Side-chain swaps in a minibinder against a Bacillales DNA-binding protein

The target was a DNA-binding protein from Bacillales, or possibly one domain of it.

Target sequence: MLKNPPLVVDNTVISVYGKSNQFTLLESLYAGNIIIPTEVITEAIVIPSLEAQIKRALGNGWLQEHRINYVDHPNQLKNFARLRKRFGDGESAVMAIAKDQNCTVGSDDLRATHKYCRTNSIPMLGSLGILYDSYDRDHIDEQEGQAILTDMLSKGYRCPVKKFNEILEWFQNGKGRELF

Starting minibinder, 65 residues: MSEEEEEELDKDPEFRYMKRQIRKILKKEGMSLSKSQISDAALMYLVRPEGSLEEFLKNAKKYLQ

Here is the predicted structure of the unmutated complex.
Amino acid sequence: MLKNPPLVVDNTVISVYGKSNQFTLLESLYAGNIIIPTEVITEAIVIPSLEAQIKRALGNGWLQEHRINYVDHPNQLKNFARLRKRFGDGESAVMAIAKDQNCTVGSDDLRATHKYCRTNSIPMLGSLGILYDSYDRDHIDEQEGQAILTDMLSKGYRCPVKKFNEILEWFQNGKGRELF
Amino acid sequence: MSEEEEEELDKDPEFRYMKRQIRKILKKEGMSLSKSQISDAALMYLVRPEGSLEEFLKNAKKYLQ
């Protein structure tokens, strides 16, 4: 369960769950509490199958586009405009939204995004943390979790673990490889 | 915006052009913004050019530091 809703997802998380055909899992976990910045949509839809999935999710309403503008989000826009001078469009949008709204960043980026989140005390949730949340909330069992992880890895997801039990050991017990 | 940050941004011709357009509108409309506010306005409008620059500036005073 999200500590700080909504979940603001970047292209890394969206790509992992889209390529593995697990958008229904994101819907089950976070419908009404998950947003995608306009800039992240622009990055993701260069892949046609991901575009189709994102458009369907937006049309169904469980995923909501977040467009930063000066009327509704003047401080976000100012921070976003400054961050864009140092970081990519999607990264900057996610950072600006999460800092302003005190919400959770959904990202697998252990470089710029992770550093920004640590520096600003912003909660961060990666693809593995989301997969754990689905297990912890009884949407999947351990066997399903392993099958999904194996499929994600086969489709290009790069992560430090291959066994679902390593995810459980970290998130339940704080043991083994630190994951997000 | 710091002076160091502004100096780096001024290397970008698009940023300089936008500040010039903003100054022209401020003079035309009898409006006043600080140097820092003009720089922030330029960055914001370059990222989100919604509506006319004149309309943006008339509303932006309440949002700028």
């Amino acid at each position: 369960m999200l500590k700080n809703p909504p979940l603001v997802v970047d292209n890394t998380v969206i790509s992992v769950y889209g390529k593995s055909n697990q958008f229904t899992l994101l819907e089950s976990l976070y419908a009404g509490n998950i947003i995608i910045p306009t800039e992240v949509i622009t990055e993701a839809i260069v892949i046609p199958s991901l575009e189709a999935q994102i458009k369907r999710a937006l049309g169904n309403g469980w995923l909501q586009e977040h467009r930063i503008n000066y009327v509704d989000h003047p401080n976000q826009l100012k921070n976003f405009a400054r961050l864009r001078k140092r970081f990519g469009d999607g990264e900057s949008a996610v950072m600006a939204i999460a800092k302003d709204q005190n919400c959770t960043v959904g990202s697998d980026d252990l470089r710029a995004t992770h550093k920004y989140c640590r520096t600003n005390s912003i909660p961060m949730l990666g693809s593995l943390g989301i997969l754990y949340d689905s297990y912890d909330r009884d949407h999947i069992d351990e066997q399903e979790g392993q099958a999904i992880l194996t499929d994600m890895l086969s489709k290009g997801y790069r992560c430090p673990v291959k066994k679902f039990n390593e995810i459980l050991e970290w998130f339940q017990n704080g043991k083994g490889r630190e994951l997000f | 915006m710091s002076e160091e940050e502004e100096e780096e941004l001024d290397k970008d011709p698009e940023f300089r052009y936008m500040k010039r357009q903003i100054r022209k509108i401020l003079k035309k409309e009898g409006m006043s913004l600080s140097k820092s506010q003009i720089s922030d306005a330029a960055l914001m409008y370059l990222v989100r050019p919604e509506g006319s620059l004149e309309e943006f500036l008339k509303n932006a005073k309440k949002y700028l530091q």

The site combined a target loop, R67 to V71, with a helical stretch from P74 to K85 and the nearby E39. It offered nonpolar surface at Y70, P74, L77, F80 and A81, alongside positive charges at R67, K78, R82, R84 and K85. The binder met it mainly through helices 3 and 4 and the loop between them. All structures were predicted, and each effect on binding was a computational judgment of the modelled interface, not a measurement.

Mutant 1. The D40I variant showed far poorer predicted binding than the starting design. In binder helix 3, D40 had rested against target K78 and formed a salt bridge with target R82. With isoleucine, the binder could not be placed reliably. Losing a negative charge beside two basic residues was a plausible cause. The starting design remained the current lead.

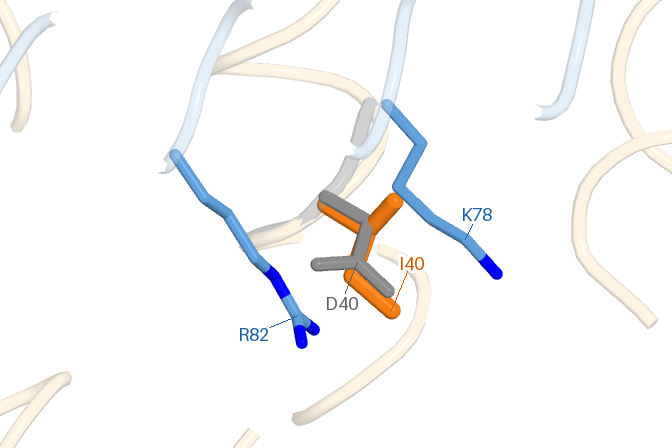
D40I laid onto the earlier design's pose near target K78 and R82, with the old side chain gray, the new one orange and target residues blue. Only one of the repeated predictions is pictured each time, with dashes for its possible hydrogen bonds; a bond that most other predictions lack is treated as absent in the text.

Mutant 2. With A60V, predicted binding improved over the current lead. A60, in binder helix 4, had made no consistent contact, whereas valine reached target Y70. Its extra methyl groups probably filled space beside the aromatic ring. The swap was kept.

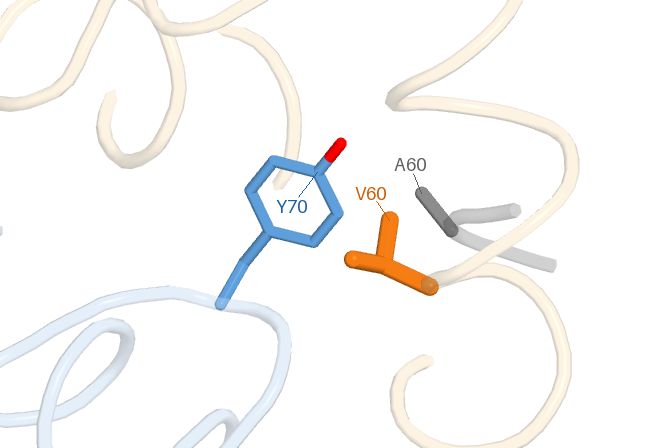
A60V beside target Y70.

Mutant 3. The effect of N59H on modelled target engagement was a large improvement. N59, also in helix 4, had only leaned on target Y70. Histidine lay against both Y70 and V71 and hydrogen-bonded to their backbone, while binder E50 gained contact with Y70. A ring offering both a flat face and polar nitrogens apparently suited this target loop. The mutant, carrying A60V and N59H, became the current lead.

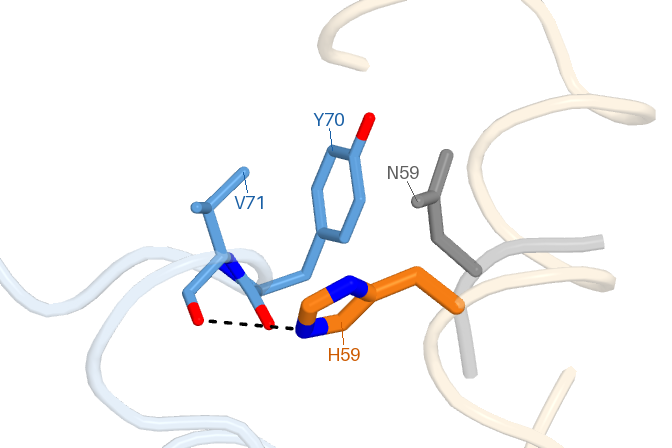
N59H with target Y70 and V71.

Mutant 4. For L9H, the computed effect on binding was unfavorable. Leucine and histidine at this helix 1 position both touched target K85, so the contacts did not explain the decline. L9 was retained.

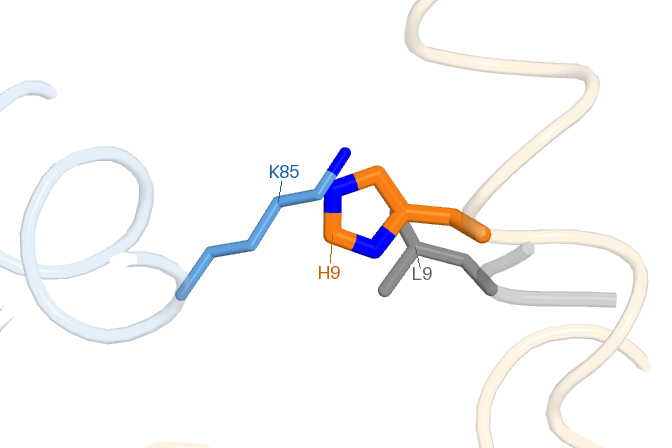
L9H next to target K85.

Mutant 5. The M44L and V47Q variant showed much poorer predicted binding. In helix 3, M44 had covered target L77 and K78, and V47 had met target F80, A81 and R84. No dependable bound arrangement emerged for the mutant. A polar amide may have suited that largely nonpolar patch badly, but the reshaping at position 44 could also have been responsible. Neither swap was kept.

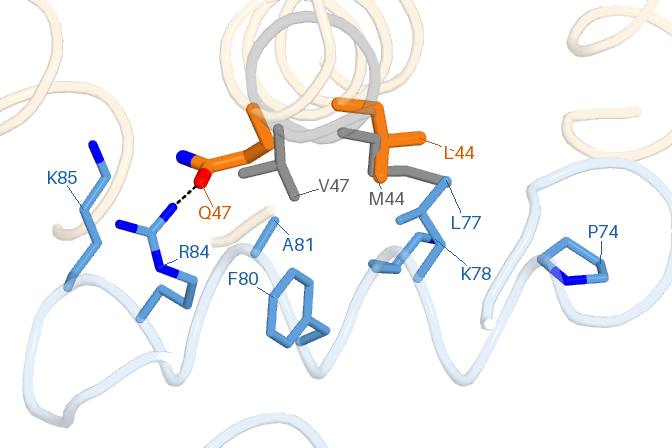
V47Q and M44L among target P74, L77, K78, F80, A81, R84 and K85.

Mutant 6. With L9I and E50M, predicted binding deteriorated sharply versus the current lead. Isoleucine preserved the contact with target K85. In the binder loop, methionine spread across target N69, Y70 and V71 but gave up the salt bridge from E50 to target R67. That charge pair may have been worth more than the added packing, although the swaps were not tested separately. Both were dropped.

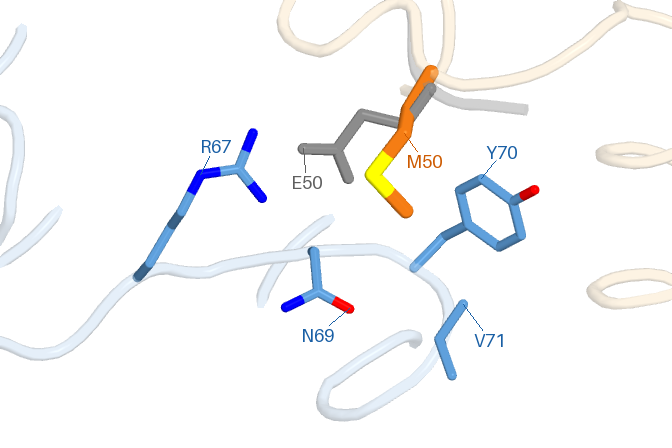
E50M with target R67, N69, Y70 and V71.

Mutant 7. The effect of M1D and D40W on modelled engagement was a large reduction. The binder's first residue lost its glancing contact with target R82. Tryptophan lay against target K78 and R82 but could not reproduce the salt bridge made by D40. As with D40I, this suggested that nonpolar bulk was a poor substitute for charge, though M1D may have contributed. The current lead stood.

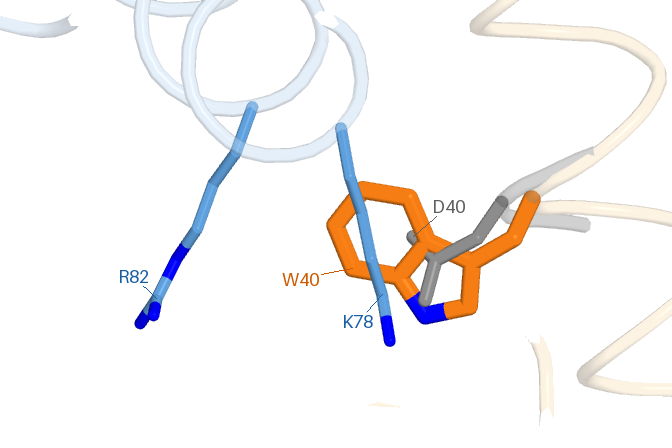
D40W beside target K78 and R82.

Mutant 8. For L9P with F56Y, the computed effect on binding was strongly unfavorable. Proline lost the contact with target K85 and, lacking a backbone amide hydrogen, may have disturbed helix 1. In helix 4, tyrosine met target Y70 as phenylalanine had, but a cost from its hydroxyl could not be excluded. The pair was set aside.

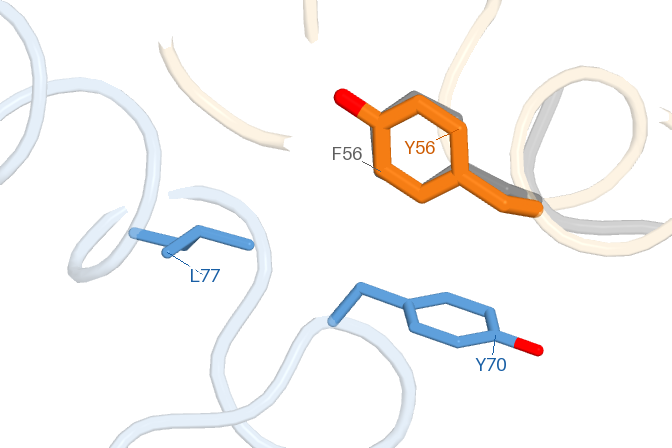
F56Y near target Y70 and L77.

Mutant 9. The M44I variant showed far poorer predicted binding. Methionine had lain along target L77 and K78, whereas the mutant gave no trustworthy complex. Isoleucine is also hydrophobic, so its shorter reach and its branch near the backbone were the likelier problems. M44 stayed.

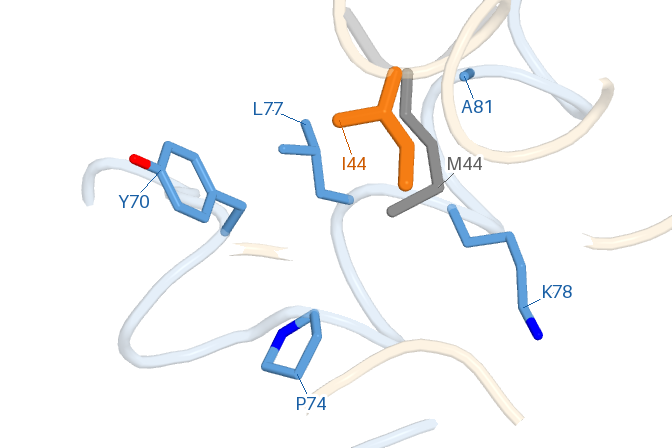
M44I among target Y70, P74, L77, K78 and A81.

Mutant 10. With M44L and E50L, predicted binding fell steeply versus the current lead, and the binder's placement became uncertain. The swaps altered the side chain facing target L77 and K78 and removed the acid paired with target R67. Either could have mattered, since leucine was never tried alone at either position. Neither was carried forward.

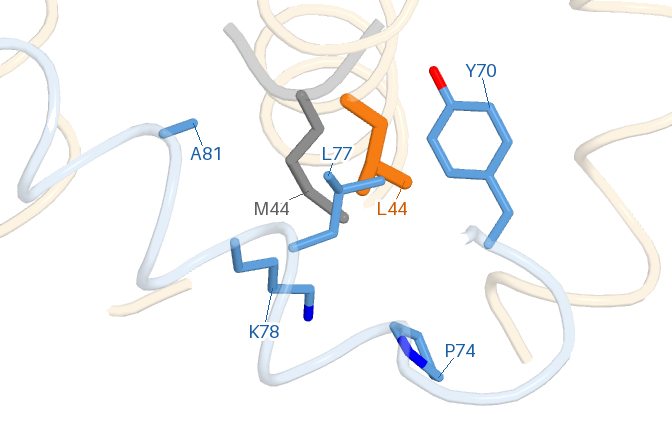
M44L with target Y70, P74, L77, K78 and A81.

Mutant 11. The effect of L9D and D40Y on modelled engagement was a reduction. Several contacts appeared: binder D9 and E5 formed salt bridges with target K85 and R82, respectively, Y40 hydrogen-bonded to the backbone of target K78, and binder Y63 gained a backbone hydrogen bond to that lysine. However, Y40 only rested on R82, where D40 had paired charges, and binder R48 lost contact with target L77. The new bonds may have partly offset those losses. The mutant was not kept.

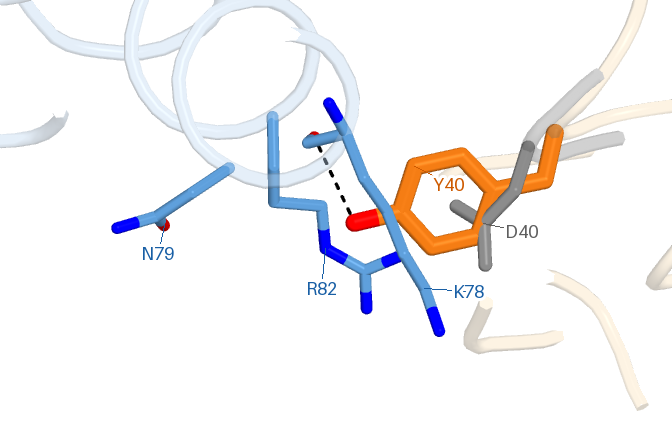
D40Y near target K78, N79 and R82.

Mutant 12. For H59Q, the computed effect on binding was unfavorable. Glutamine still touched target Y70 but lost the V71 contact and the backbone hydrogen bonds, and binder E50 no longer met Y70. This resembled the original asparagine, suggesting that an amide could not stand in for the ring. H59 was retained.

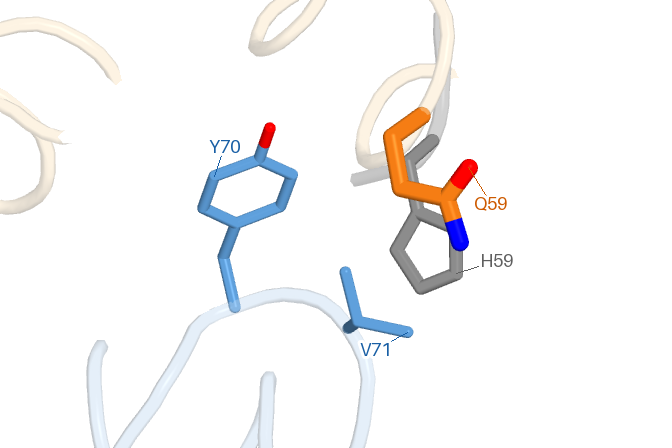
H59Q beside target Y70 and V71.

Mutant 13. The M44D variant showed much poorer predicted binding. It yielded no reliable bound structure, even though target K78 offered a nearby positive charge. Methionine had probably been using the hydrocarbon part of that lysine, together with target L77, a surface ill suited to a short, charged side chain. The swap was discarded.

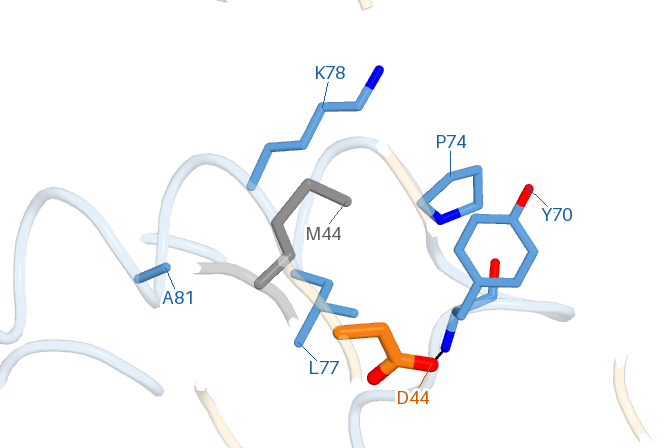
M44D among target Y70, P74, L77, K78 and A81.

Mutant 14. With V47A and Y63F, predicted binding improved over the current lead. Alanine stayed against target F80 and A81 but no longer reached R84. In helix 4, Y63 had touched only target P74, while phenylalanine also met N75 and K78. Binder M1 settled onto target R82 and binder M44 reached P74, although binder E50 left target Y70. Trimming both side chains may have let the helices sit closer, but neither swap could be credited alone. Both entered the current lead.

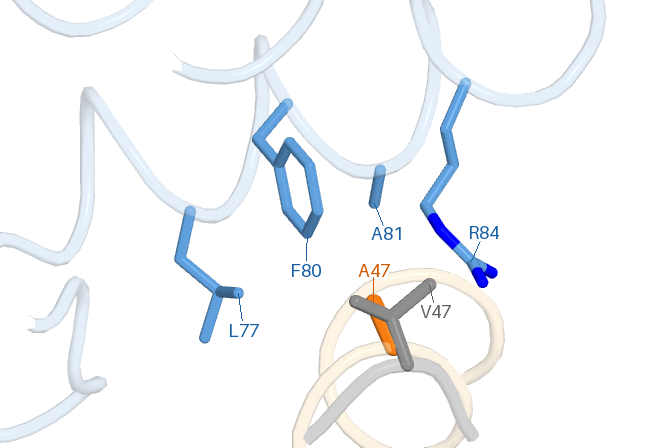
V47A with target L77, F80, A81 and R84.

Mutant 15. The effect of A47L on modelled engagement was a large reduction. Leucine still touched target F80 and A81, but binder M1 lost target R82, binder M44 lost target P74, and a salt bridge from binder D40 to target K78 disappeared. The larger side chain probably wedged helix 3 away from the target. A47 stayed.

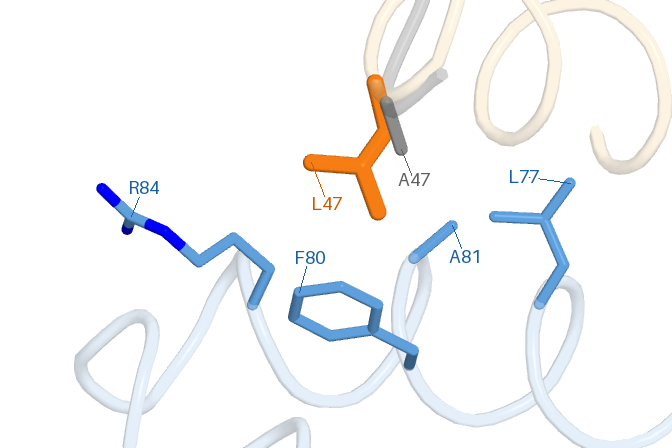
A47L near target L77, F80, A81 and R84.

Mutant 16. For L9Y with E55A, the computed effect on binding was roughly neutral. Tyrosine maintained the contact with target K85, and position 55 in helix 4 only grazed target Y70 before and after. Both swaps seemed tolerated, unless opposing effects cancelled. The current lead was unchanged.

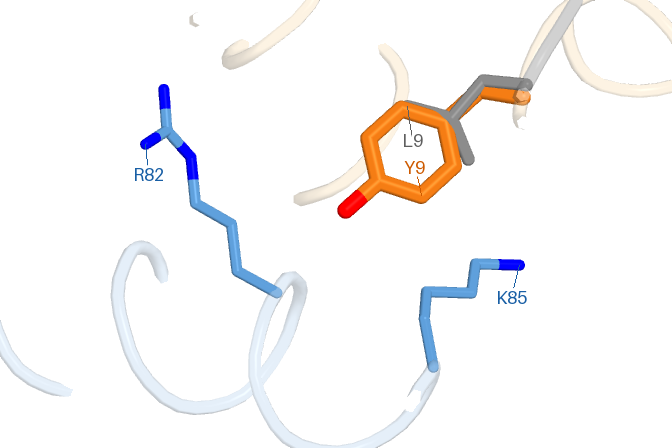
L9Y beside target R82 and K85.

The best design overall was mutant 14, carrying V47A, N59H, A60V and Y63F. Its interface was modelled with confidence, and its predicted binding was far better than that of the starting design.

Final sequence: MSEEEEEELDKDPEFRYMKRQIRKILKKEGMSLSKSQISDAALMYLARPEGSLEEFLKHVKKFLQ

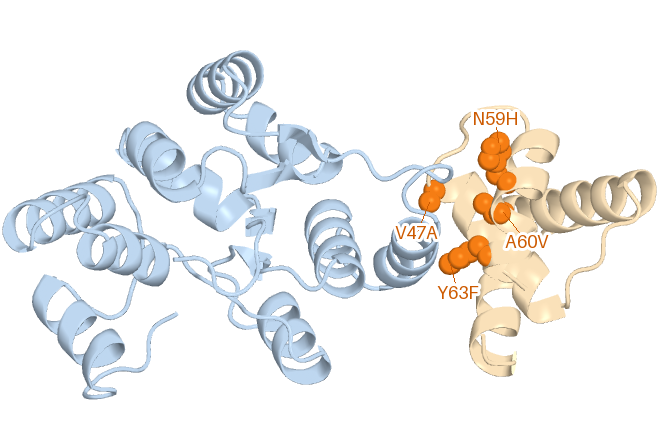
The final complex, with the target pale blue, the binder pale orange and side chains that differ from the start as orange spheres.

Against the target loop, the predictions favored a cluster of binder F56, H59 and V60 around target Y70. Histidine gave the largest gain, although its backbone hydrogen bonds were absent from the final model. Against the helical stretch, they favored flexible methionine at binder position 44 and, as a pair, small alanine at 47 and phenylalanine at 63.

Around this core, the predictions favored complementary charges: binder D40 with target K78 and R82, and binder E50 with target R67. Binder R48 paired with target E39 but was never varied. Leucine, or possibly tyrosine, suited binder position 9 against target K85. The predictions argued against branched or acidic residues at 44, leucine at 47, amides at 59 and histidine at 9, and against trading the salt bridges at 40 or 50 for more packing, though that evidence came mostly from paired swaps.